User: How can a small protein grip a site made largely of loops, where exposed backbone lies among hydrophobic and charged side chains? The target is a thioredoxin family protein from Aquirufa, and the binder has 71 residues.

Target: MKYLLIALLAISLTTTAQDEPAGVRFFEGTFRQAMAKAKKENKGIMFDAYTTWCGPCKVLKSKVFPNPELGAYINEHFVSIGVDMEAGEGPALANMYPLEGYPTVFFLDASGKVKKKVLGLPQGGAKELLAIAKSIK

Starting binder: SLAEVVRQMRRLLEEPDPDPDEMAYYLVAAADREADEDDEEARRLAREFRRRFRERYGENGSPLIYRPPGQ

Here is the predicted structure of the unmutated complex.
Amino acid sequence: MKYLLIALLAISLTTTAQDEPAGVRFFEGTFRQAMAKAKKENKGIMFDAYTTWCGPCKVLKSKVFPNPELGAYINEHFVSIGVDMEAGEGPALANMYPLEGYPTVFFLDASGKVKKKVLGLPQGGAKELLAIAKSIK
Amino acid sequence: SLAEVVRQMRRLLEEPDPDPDEMAYYLVAAADREADEDDEEARRLAREFRRRFRERYGENGSPLIYRPPGQ
């Protein structure tokens, strides 16, 4: 009886630890909803403008955004949203946020004003993107 | 693993026409490990990989940026 309860508690703790974000958490919803959340939480917005067939976009998602140090900082200071710029609301956002190529990471304030625009996959990976994010006033 | 990252960087440096997506992948993998790596040889290889990457593609080379046709 006692040992079964201890085992269940251990399993629960392990499950909870595995559910914690290990990288950048992306908001699931519309761009307008991300802006509303950012205003409510007094955060900026990190807007990942991508396409589904873009090679460097896939590297950004698989090697950069999962970084725990980047995720800890970005999740505290920004609401993050990824948008396929060729689907859904993407084309309308492309008119509002002109870009030269993919990926483009926009750092916005909660009203949607561009604070920083990062074109392409950062050569310095997550540490470079983290330094850029920290530089935003 | 570091051993695998090192192996792949060496392979890509020796290929005459490496896959650009692999080049971008291992550039980022090398950058992530360079700051925390105690292995001086691995750090030297990572620096050489970045140097060769810049020589092949420049500062804003195609493996880091995708531009759709007509732009």
């Amino acid at each position: 009886m006692k040992y079964l309860l201890i085992a269940l508690l251990a399993i629960s703790l392990t499950t909870t630890a595995q559910d914690e974000p290990a990288g950048v958490r992306f908001f699931e919803g519309t761009f307008r909803q991300a802006m509303a959340k950012a205003k409510k939480e007094n955060k900026g917005i990190m807007f990942d403008a991508y396409t589904t067939w873009c090679g460097p976009c896939k590297v950004l998602k698989s090697k950069v955004f999962p970084n725990p140090e980047l995720g800890a900082y970005i999740n505290e200071h920004f609401v993050s949203i990824g948008v396929d710029m060729e689907a859904g609301e993407g084309p309308a956002l492309a008119n509002m946020y002109p870009l030269e190529g993919y990926p483009t990471v926009f750092f916005l304030d909660a009203s949607g004003k561009v604070k920083k625009k990062v074109l392409g996959l950062p050569q310095g990976g997550a540490k470079e993107l983290l330094a850029i994010a920290k530089s935003i006033k | 693993s570091l051993a695998e990252v090192v192996r792949q960087m060496r392979r890509l440096l020796e290929e005459p026409d490496p896959d650009p997506d692999e080049m971008a992948y291992y550039l980022v993998a090398a950058a992530d490990r360079e700051a925390d790596e105690d292995d001086e040889e691995a750090r030297r290889l990572a620096r050489e990989f970045r140097r060769r990457f810049r020589e092949r593609y420049g500062e804003n080379g195609s493996p880091l940026i995708y531009r759709p046709p007509g732009q």

Reply: In general, it has to cover nonpolar surface while giving buried polar groups hydrogen-bond partners. All structures and binding effects here are computed, not measured, and may be mistaken.

User: After I65Q+R67K, how well does this binder bind?

Reply: Less well than before, the prediction says. Binder loop residue I65 lies against target G101 and L119, whereas glutamine keeps only L119. Lysine at 67 loses arginine's faint touch on target L119. A polar residue at 65 may cover this patch poorly, though either edit could be responsible. The starting design remains the current lead.

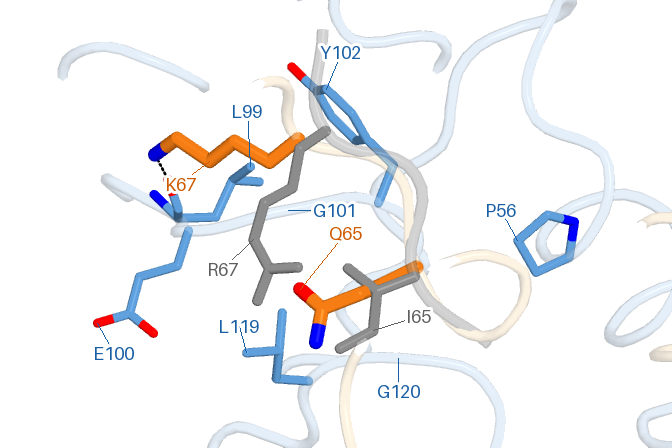
I65Q+R67K near target E100, G101 and L119, with old side chains gray, new ones orange and target residues blue. Here and below, any dashes link polar atoms that lie close in one sampled model; the discussion ignores those that don't recur across predictions.

User: Is A31E+Y66F worth pursuing for binding?

Reply: No, it is predicted to bind far worse. A31, in the binder's second helix, sits against target G124. Binder loop residue Y66 covers target W53, C54 and P56 and forms a backbone hydrogen bond with target Y102. The candidate has no reliable pose, so crowding by glutamate and loss of the tyrosine hydroxyl are only possible causes.

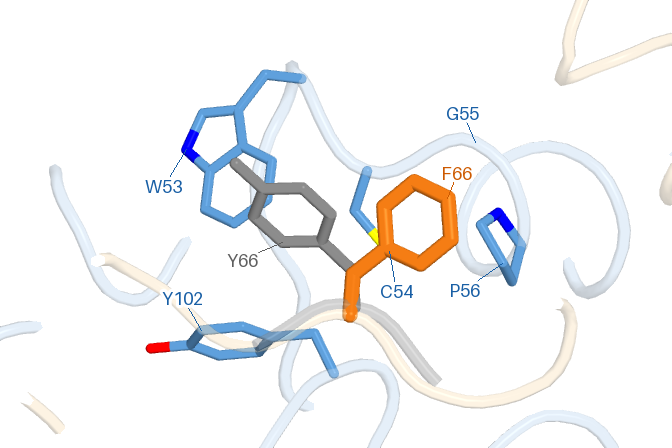
Y66F beside target W53, C54, P56 and Y102.

User: Is L64W+P68I harmful or helpful?

Reply: Very harmful, by prediction. In the binder's loop, L64 pairs its backbone with target L121 and nestles against that residue and target Q123, while P68 rests on target Y102. Tryptophan may be too large, and removing proline may loosen the loop, but no dependable complex emerges to check.

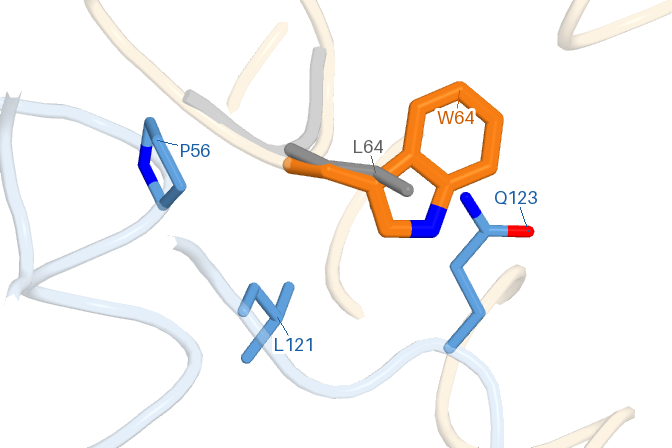
L64W with target P56, L121 and Q123.

User: Does V28E+A29D reduce binding to the target?

Reply: Yes, it reduces predicted binding. On the second helix, V28 meets target V59, K63 and L121, and A29 grazes that lysine. Acids might seem suited to a lysine, but burying charge beside valine and leucine plausibly costs more than it returns. The candidate's placement is uncertain.

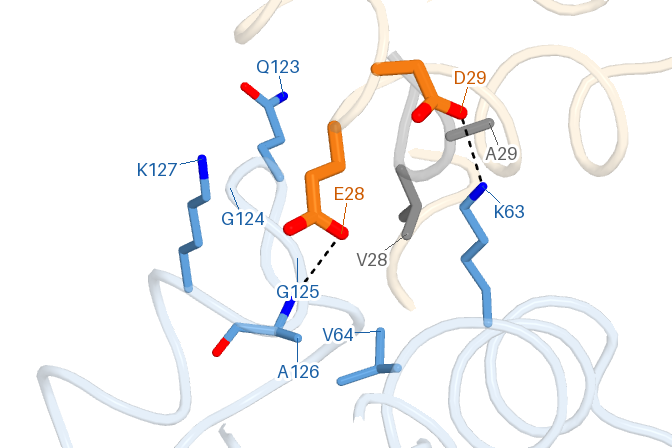
V28E+A29D near target K63, V64 and Q123.

User: Is the D21G+L64V variant a weaker or stronger partner?

Reply: Much weaker, as modelled, with no settled pose. D21, in the second helix, only brushes target G55 and V59, but glycine could destabilize that helix. Valine at 64 may also be too short to reach target L121 and Q123 as leucine does.

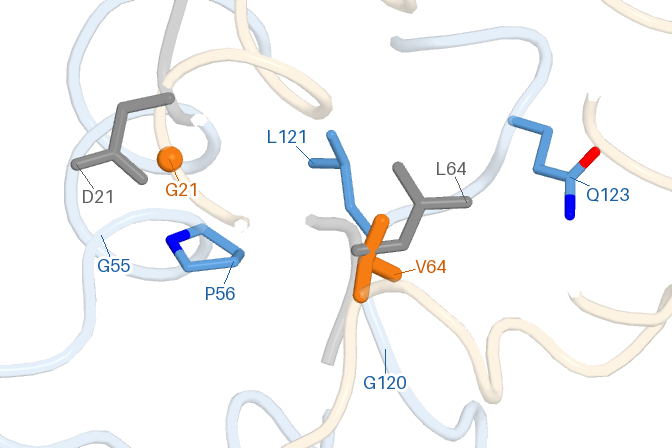
D21G+L64V with target G55, L121 and Q123.

User: After A31L+A35G, how well does it bind?

Reply: Far less well, the prediction suggests. These second-helix alanines lie against target G124 and K127, respectively. Leucine may obstruct a close approach, while glycine gives up a methyl group and helix stability. Their new contacts cannot be assigned reliably.

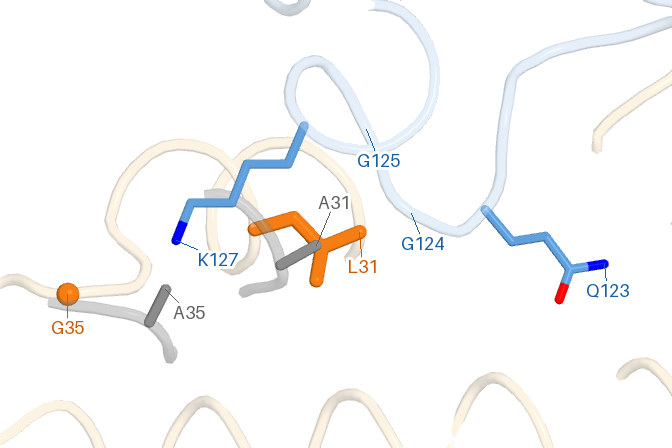
A31L+A35G beside target G124 and K127.

User: Is A24Y+L64Q worth pursuing?

Reply: No, expected binding is much worse, and the pose is unresolved. A24, on the second helix, sits just within reach of target V59 and L121, where a tyrosine ring may not fit. Glutamine at 64 puts a polar amide where leucine offers target L121 a hydrophobic partner.

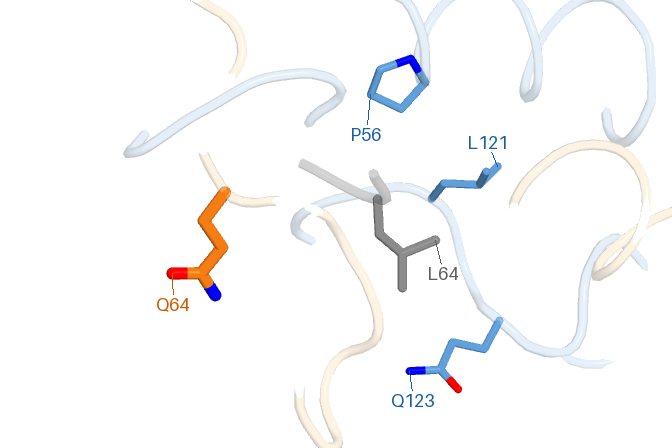
L64Q laid onto the earlier design's pose, near target P56, L121 and Q123.

User: Is A24D+E59Q harmful or helpful?

Reply: Strongly harmful in the prediction, which finds no convincing arrangement. Aspartate at 24 would bring charge toward nonpolar target V59 and L121. Binder loop residue E59 bonds to target Q123 through its backbone, which glutamine shares, so any effect there may be indirect.

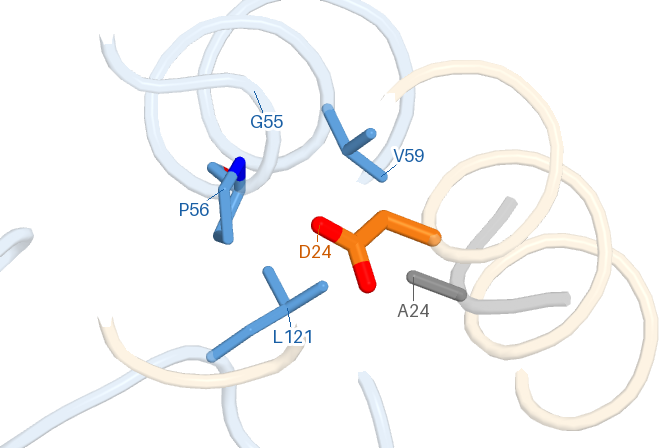
A24D near target P56, V59 and L121.

User: Does A31P+L64M reduce binding?

Reply: Yes, computed binding falls sharply. Proline could distort the second helix where it meets target G124, and flexible methionine may fit target L121 and Q123 less neatly than leucine. Without a trustworthy pose, both remain inferences.

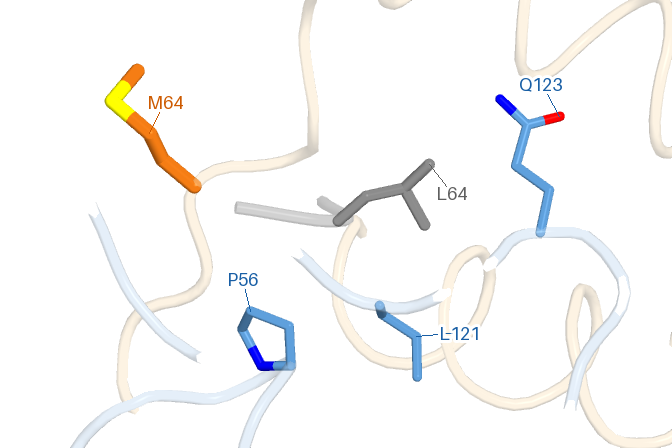
L64M laid onto the earlier design's pose, beside target L121 and Q123.

User: Is Y25D+L64I a weaker or stronger partner?

Reply: Far weaker, it appears from the prediction. Y25, on the second helix, leans on target K63. Aspartate offers an opposite charge but gives up the ring's broad surface, while isoleucine moves the branch at 64 closer to the hydrogen-bonded backbone. Either could matter, and the candidate cannot be placed with confidence.

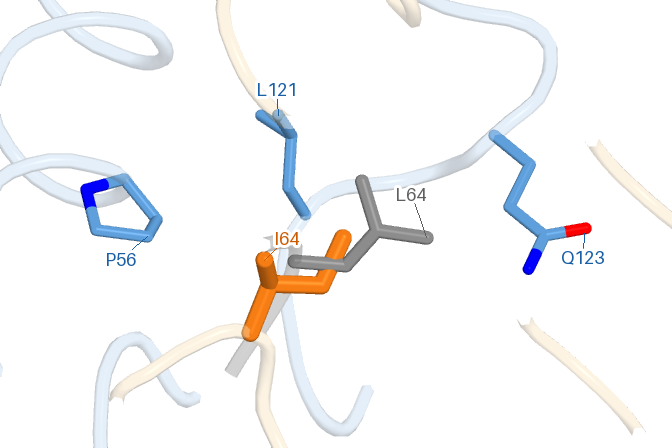
L64I with target P56, L121 and Q123.

User: After Q8E+R33I, how well does it bind?

Reply: Better than before, according to the prediction. Position 8 in the first helix and position 33 in the second have no consistent contact with the target before or after, so their contacts do not explain the gain. This candidate becomes the current lead, and both edits carry forward.

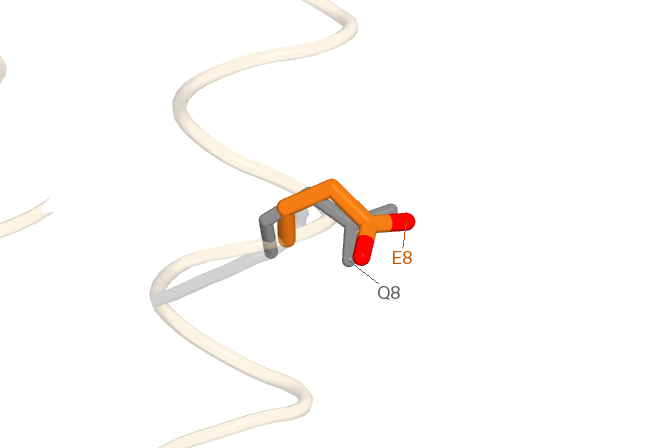
Q8E, with no target residue close enough to be drawn.

User: Is A24M+Y66R worth pursuing?

Reply: No, it is expected to bind far worse. Methionine at 24 gains packing against target P56 and L121. However, the current lead's Y66 lies against target C54, P56 and Y102 and pairs backbones with Y102, whereas arginine only skims target W53, E100 and G101.

The binder also shifts. Its F53 and G61 now engage target Q123, and its S62 bonds to the backbone of target L121. Meanwhile, binder Y25, V28 and E59 lose their respective contacts with target K63, L121 and Q123. The new contacts apparently do not repay the losses.

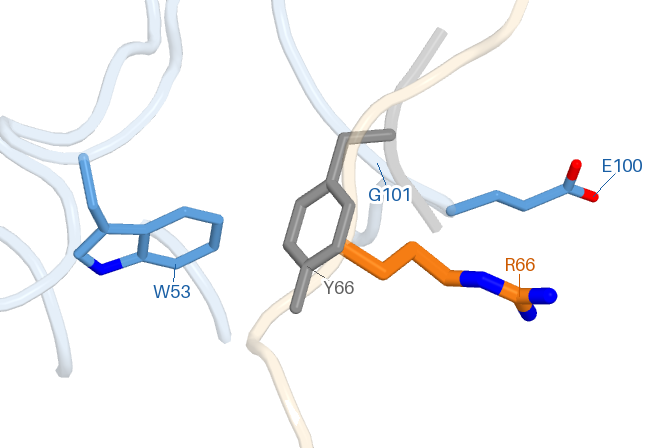
Y66R near target W53, E100 and G101, with the old binder laid onto the new pose.

User: Is P63I+Y66H harmful or helpful?

Reply: Very harmful, as computed, with no clear docking position. Binder P63 only grazes target P56 but may shape the loop that presents L64 and Y66. Histidine is smaller and more polar than tyrosine, so it may cover the patch around target C54 less well.

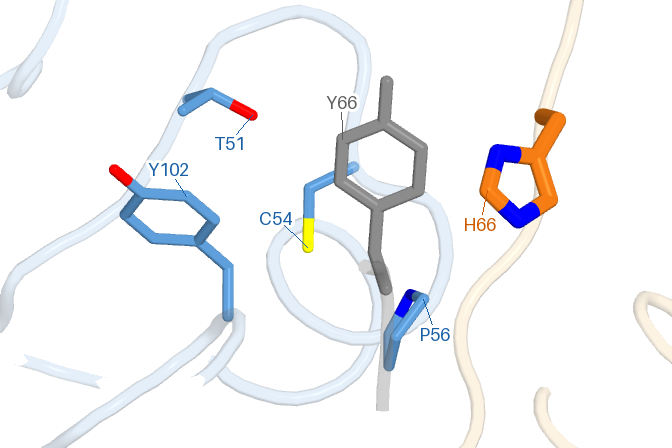
Y66H laid onto the earlier design's pose, with target C54, P56 and Y102.

User: Does D32F+R54S reduce binding?

Reply: Yes, the predicted loss is large, and the pose is uncertain. D32 in the second helix and R54 in the third make only glancing contact with target K63 and Q123, respectively. Such light contacts do not account for the size of the drop.

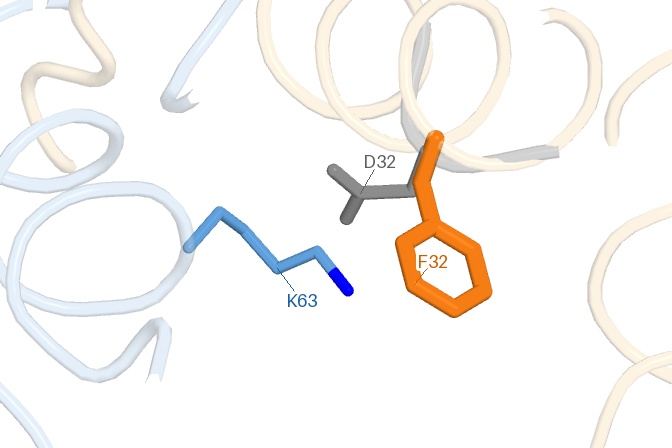
D32F laid onto the earlier design's pose, beside target K63.

User: Is A24P+L27I a weaker or stronger partner?

Reply: Stronger, the prediction indicates. Where alanine hardly reaches the target, P24 settles against target P56 and V59. Farther along the second helix, I27 keeps leucine's contact with target Q123, and binder F53 now rests against that glutamine too. Proline's compact ring may suit this nonpolar patch, and proline is often tolerated early in a helix, but neither edit can be credited alone. Both join the current lead.

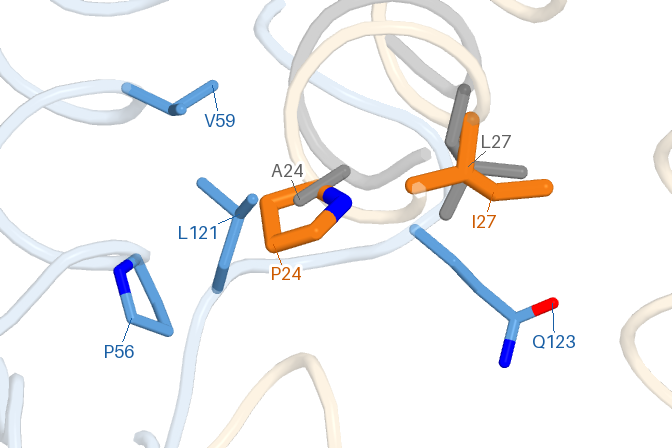
A24P+L27I with target P56, V59, L121 and Q123.

User: After E59L+N60Q, how well does it bind?

Reply: Much less well, by prediction, with no reliable placement. The backbone of binder E59 bonds to target Q123, while N60 has no lasting target contact. The new side chains might change the loop's preferred shape and displace that bond.

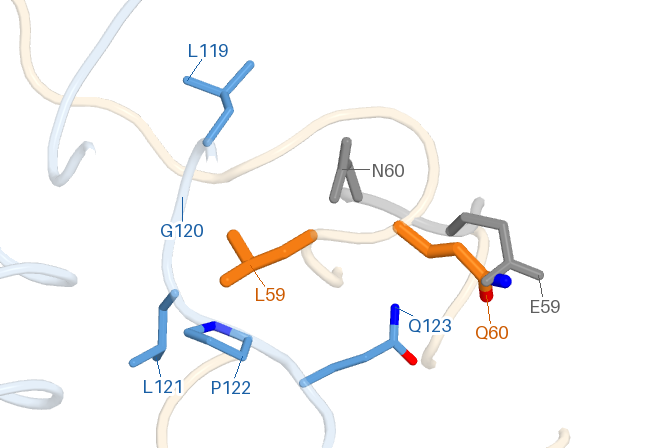
E59L+N60Q laid onto the earlier design's pose, near target L121, P122 and Q123.

User: Is I65M+R67Q worth pursuing?

Reply: No, modelled binding is far worse. Methionine keeps the contacts with target G101 and L119 and adds G120, but glutamine loses the hydrogen bond that R67 makes to the backbone of target E100 in the current lead. Binder E59 also loses its bond to target Q123, and Y66 its packing against target Y102. The extra nonpolar contact seems a poor trade for a loop anchored at several points.

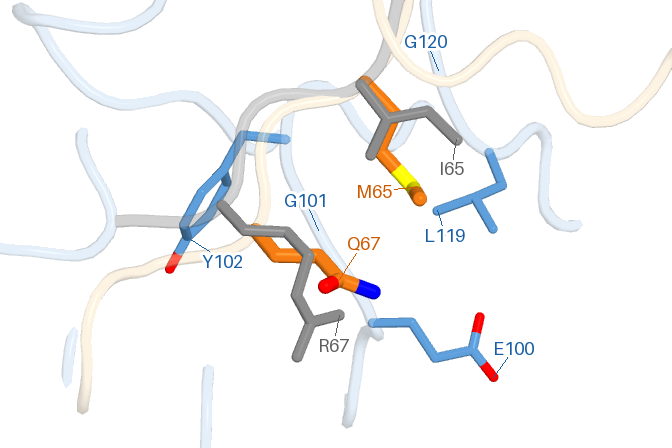
I65M+R67Q beside target E100, G101, L119 and G120.

User: Is N60G+L64I harmful or helpful?

Reply: Severely harmful, the prediction suggests, and no firm pose emerges. Glycine may make the loop more flexible. L64I now accompanies a large loss with two different partner edits, which hints that target L121 and Q123 prefer leucine's shape, without isolating the effect.

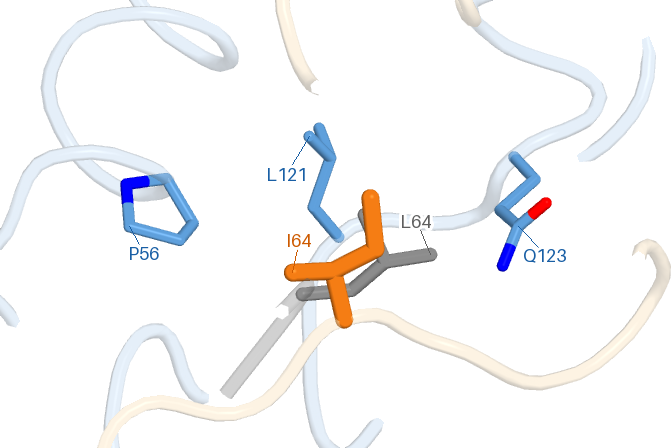
L64I near target P56, L121 and Q123.

User: Does P24V+I27Q reduce binding?

Reply: Yes, it greatly reduces predicted binding. Valine keeps target V59 but loses target P56, and glutamine swaps packing against target Q123 for a hydrogen bond to it. Binder F53 and E59 lose their own contacts with that residue, and R67 loses its bond to target E100. A new hydrogen bond apparently cannot offset the disruption around it.

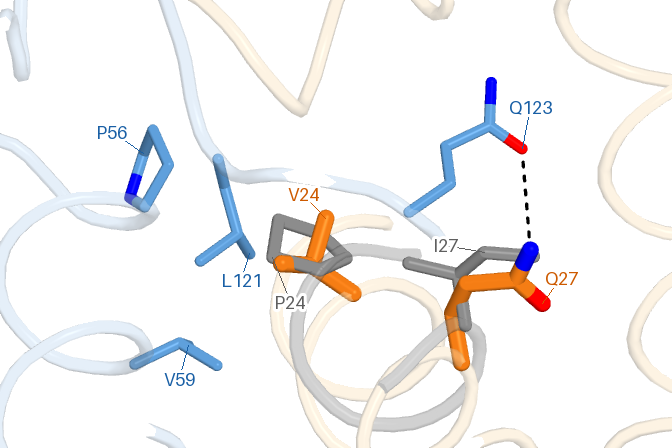
P24V+I27Q with target P56, V59, L121 and Q123.

User: Which design comes out best overall?

Reply: The one carrying Q8E+A24P+L27I+R33I. It is predicted to bind far better than the start, with a confidently modelled interface.

Final binder: SLAEVVREMRRLLEEPDPDPDEMPYYIVAAADIEADEDDEEARRLAREFRRRFRERYGENGSPLIYRPPGQ

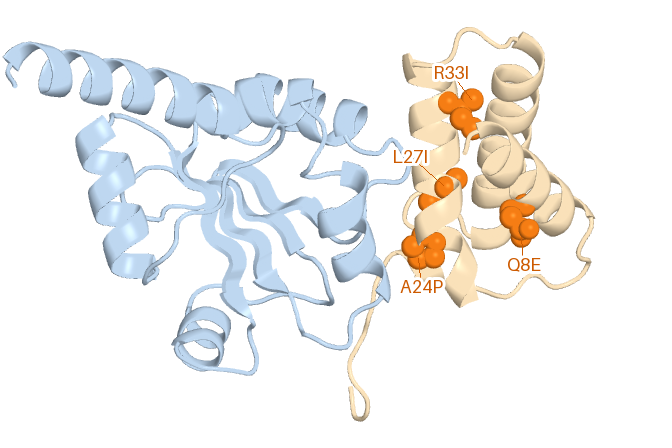
The whole final complex, with the target pale blue, the binder pale orange and side chains that differ from the start as orange spheres.

User: What does this target want from a binder?

Reply: The predictions favor a loop that pairs with the target's backbone while covering the side chains nearby. Binder L64 bonds to target L121, and binder Y66 bonds to target Y102 while covering target W53 and C54. Around them, hydrophobic I65 meets target G101 and L119, R67 donates a hydrogen bond to the backbone of target E100, and P68 rests on target Y102.

On the second helix, they favor compact nonpolar residues: P24 against target P56 and V59, V28 against target V59, K63, V64 and L121, and alanines at 31 and 35 beside target G124 and K127. Aromatic Y25 covers target K63, while binder I27, F53 and the E59 backbone surround target Q123. E8 and I33 are favored together for reasons their contacts leave open.

The predictions disfavor candidates that replace L64 or Y66, even conservatively, put acids on the helix's contact face, enlarge A31 or trade away the loop's hydrogen bonds. Because every candidate pairs two edits, each single-position preference remains an inference.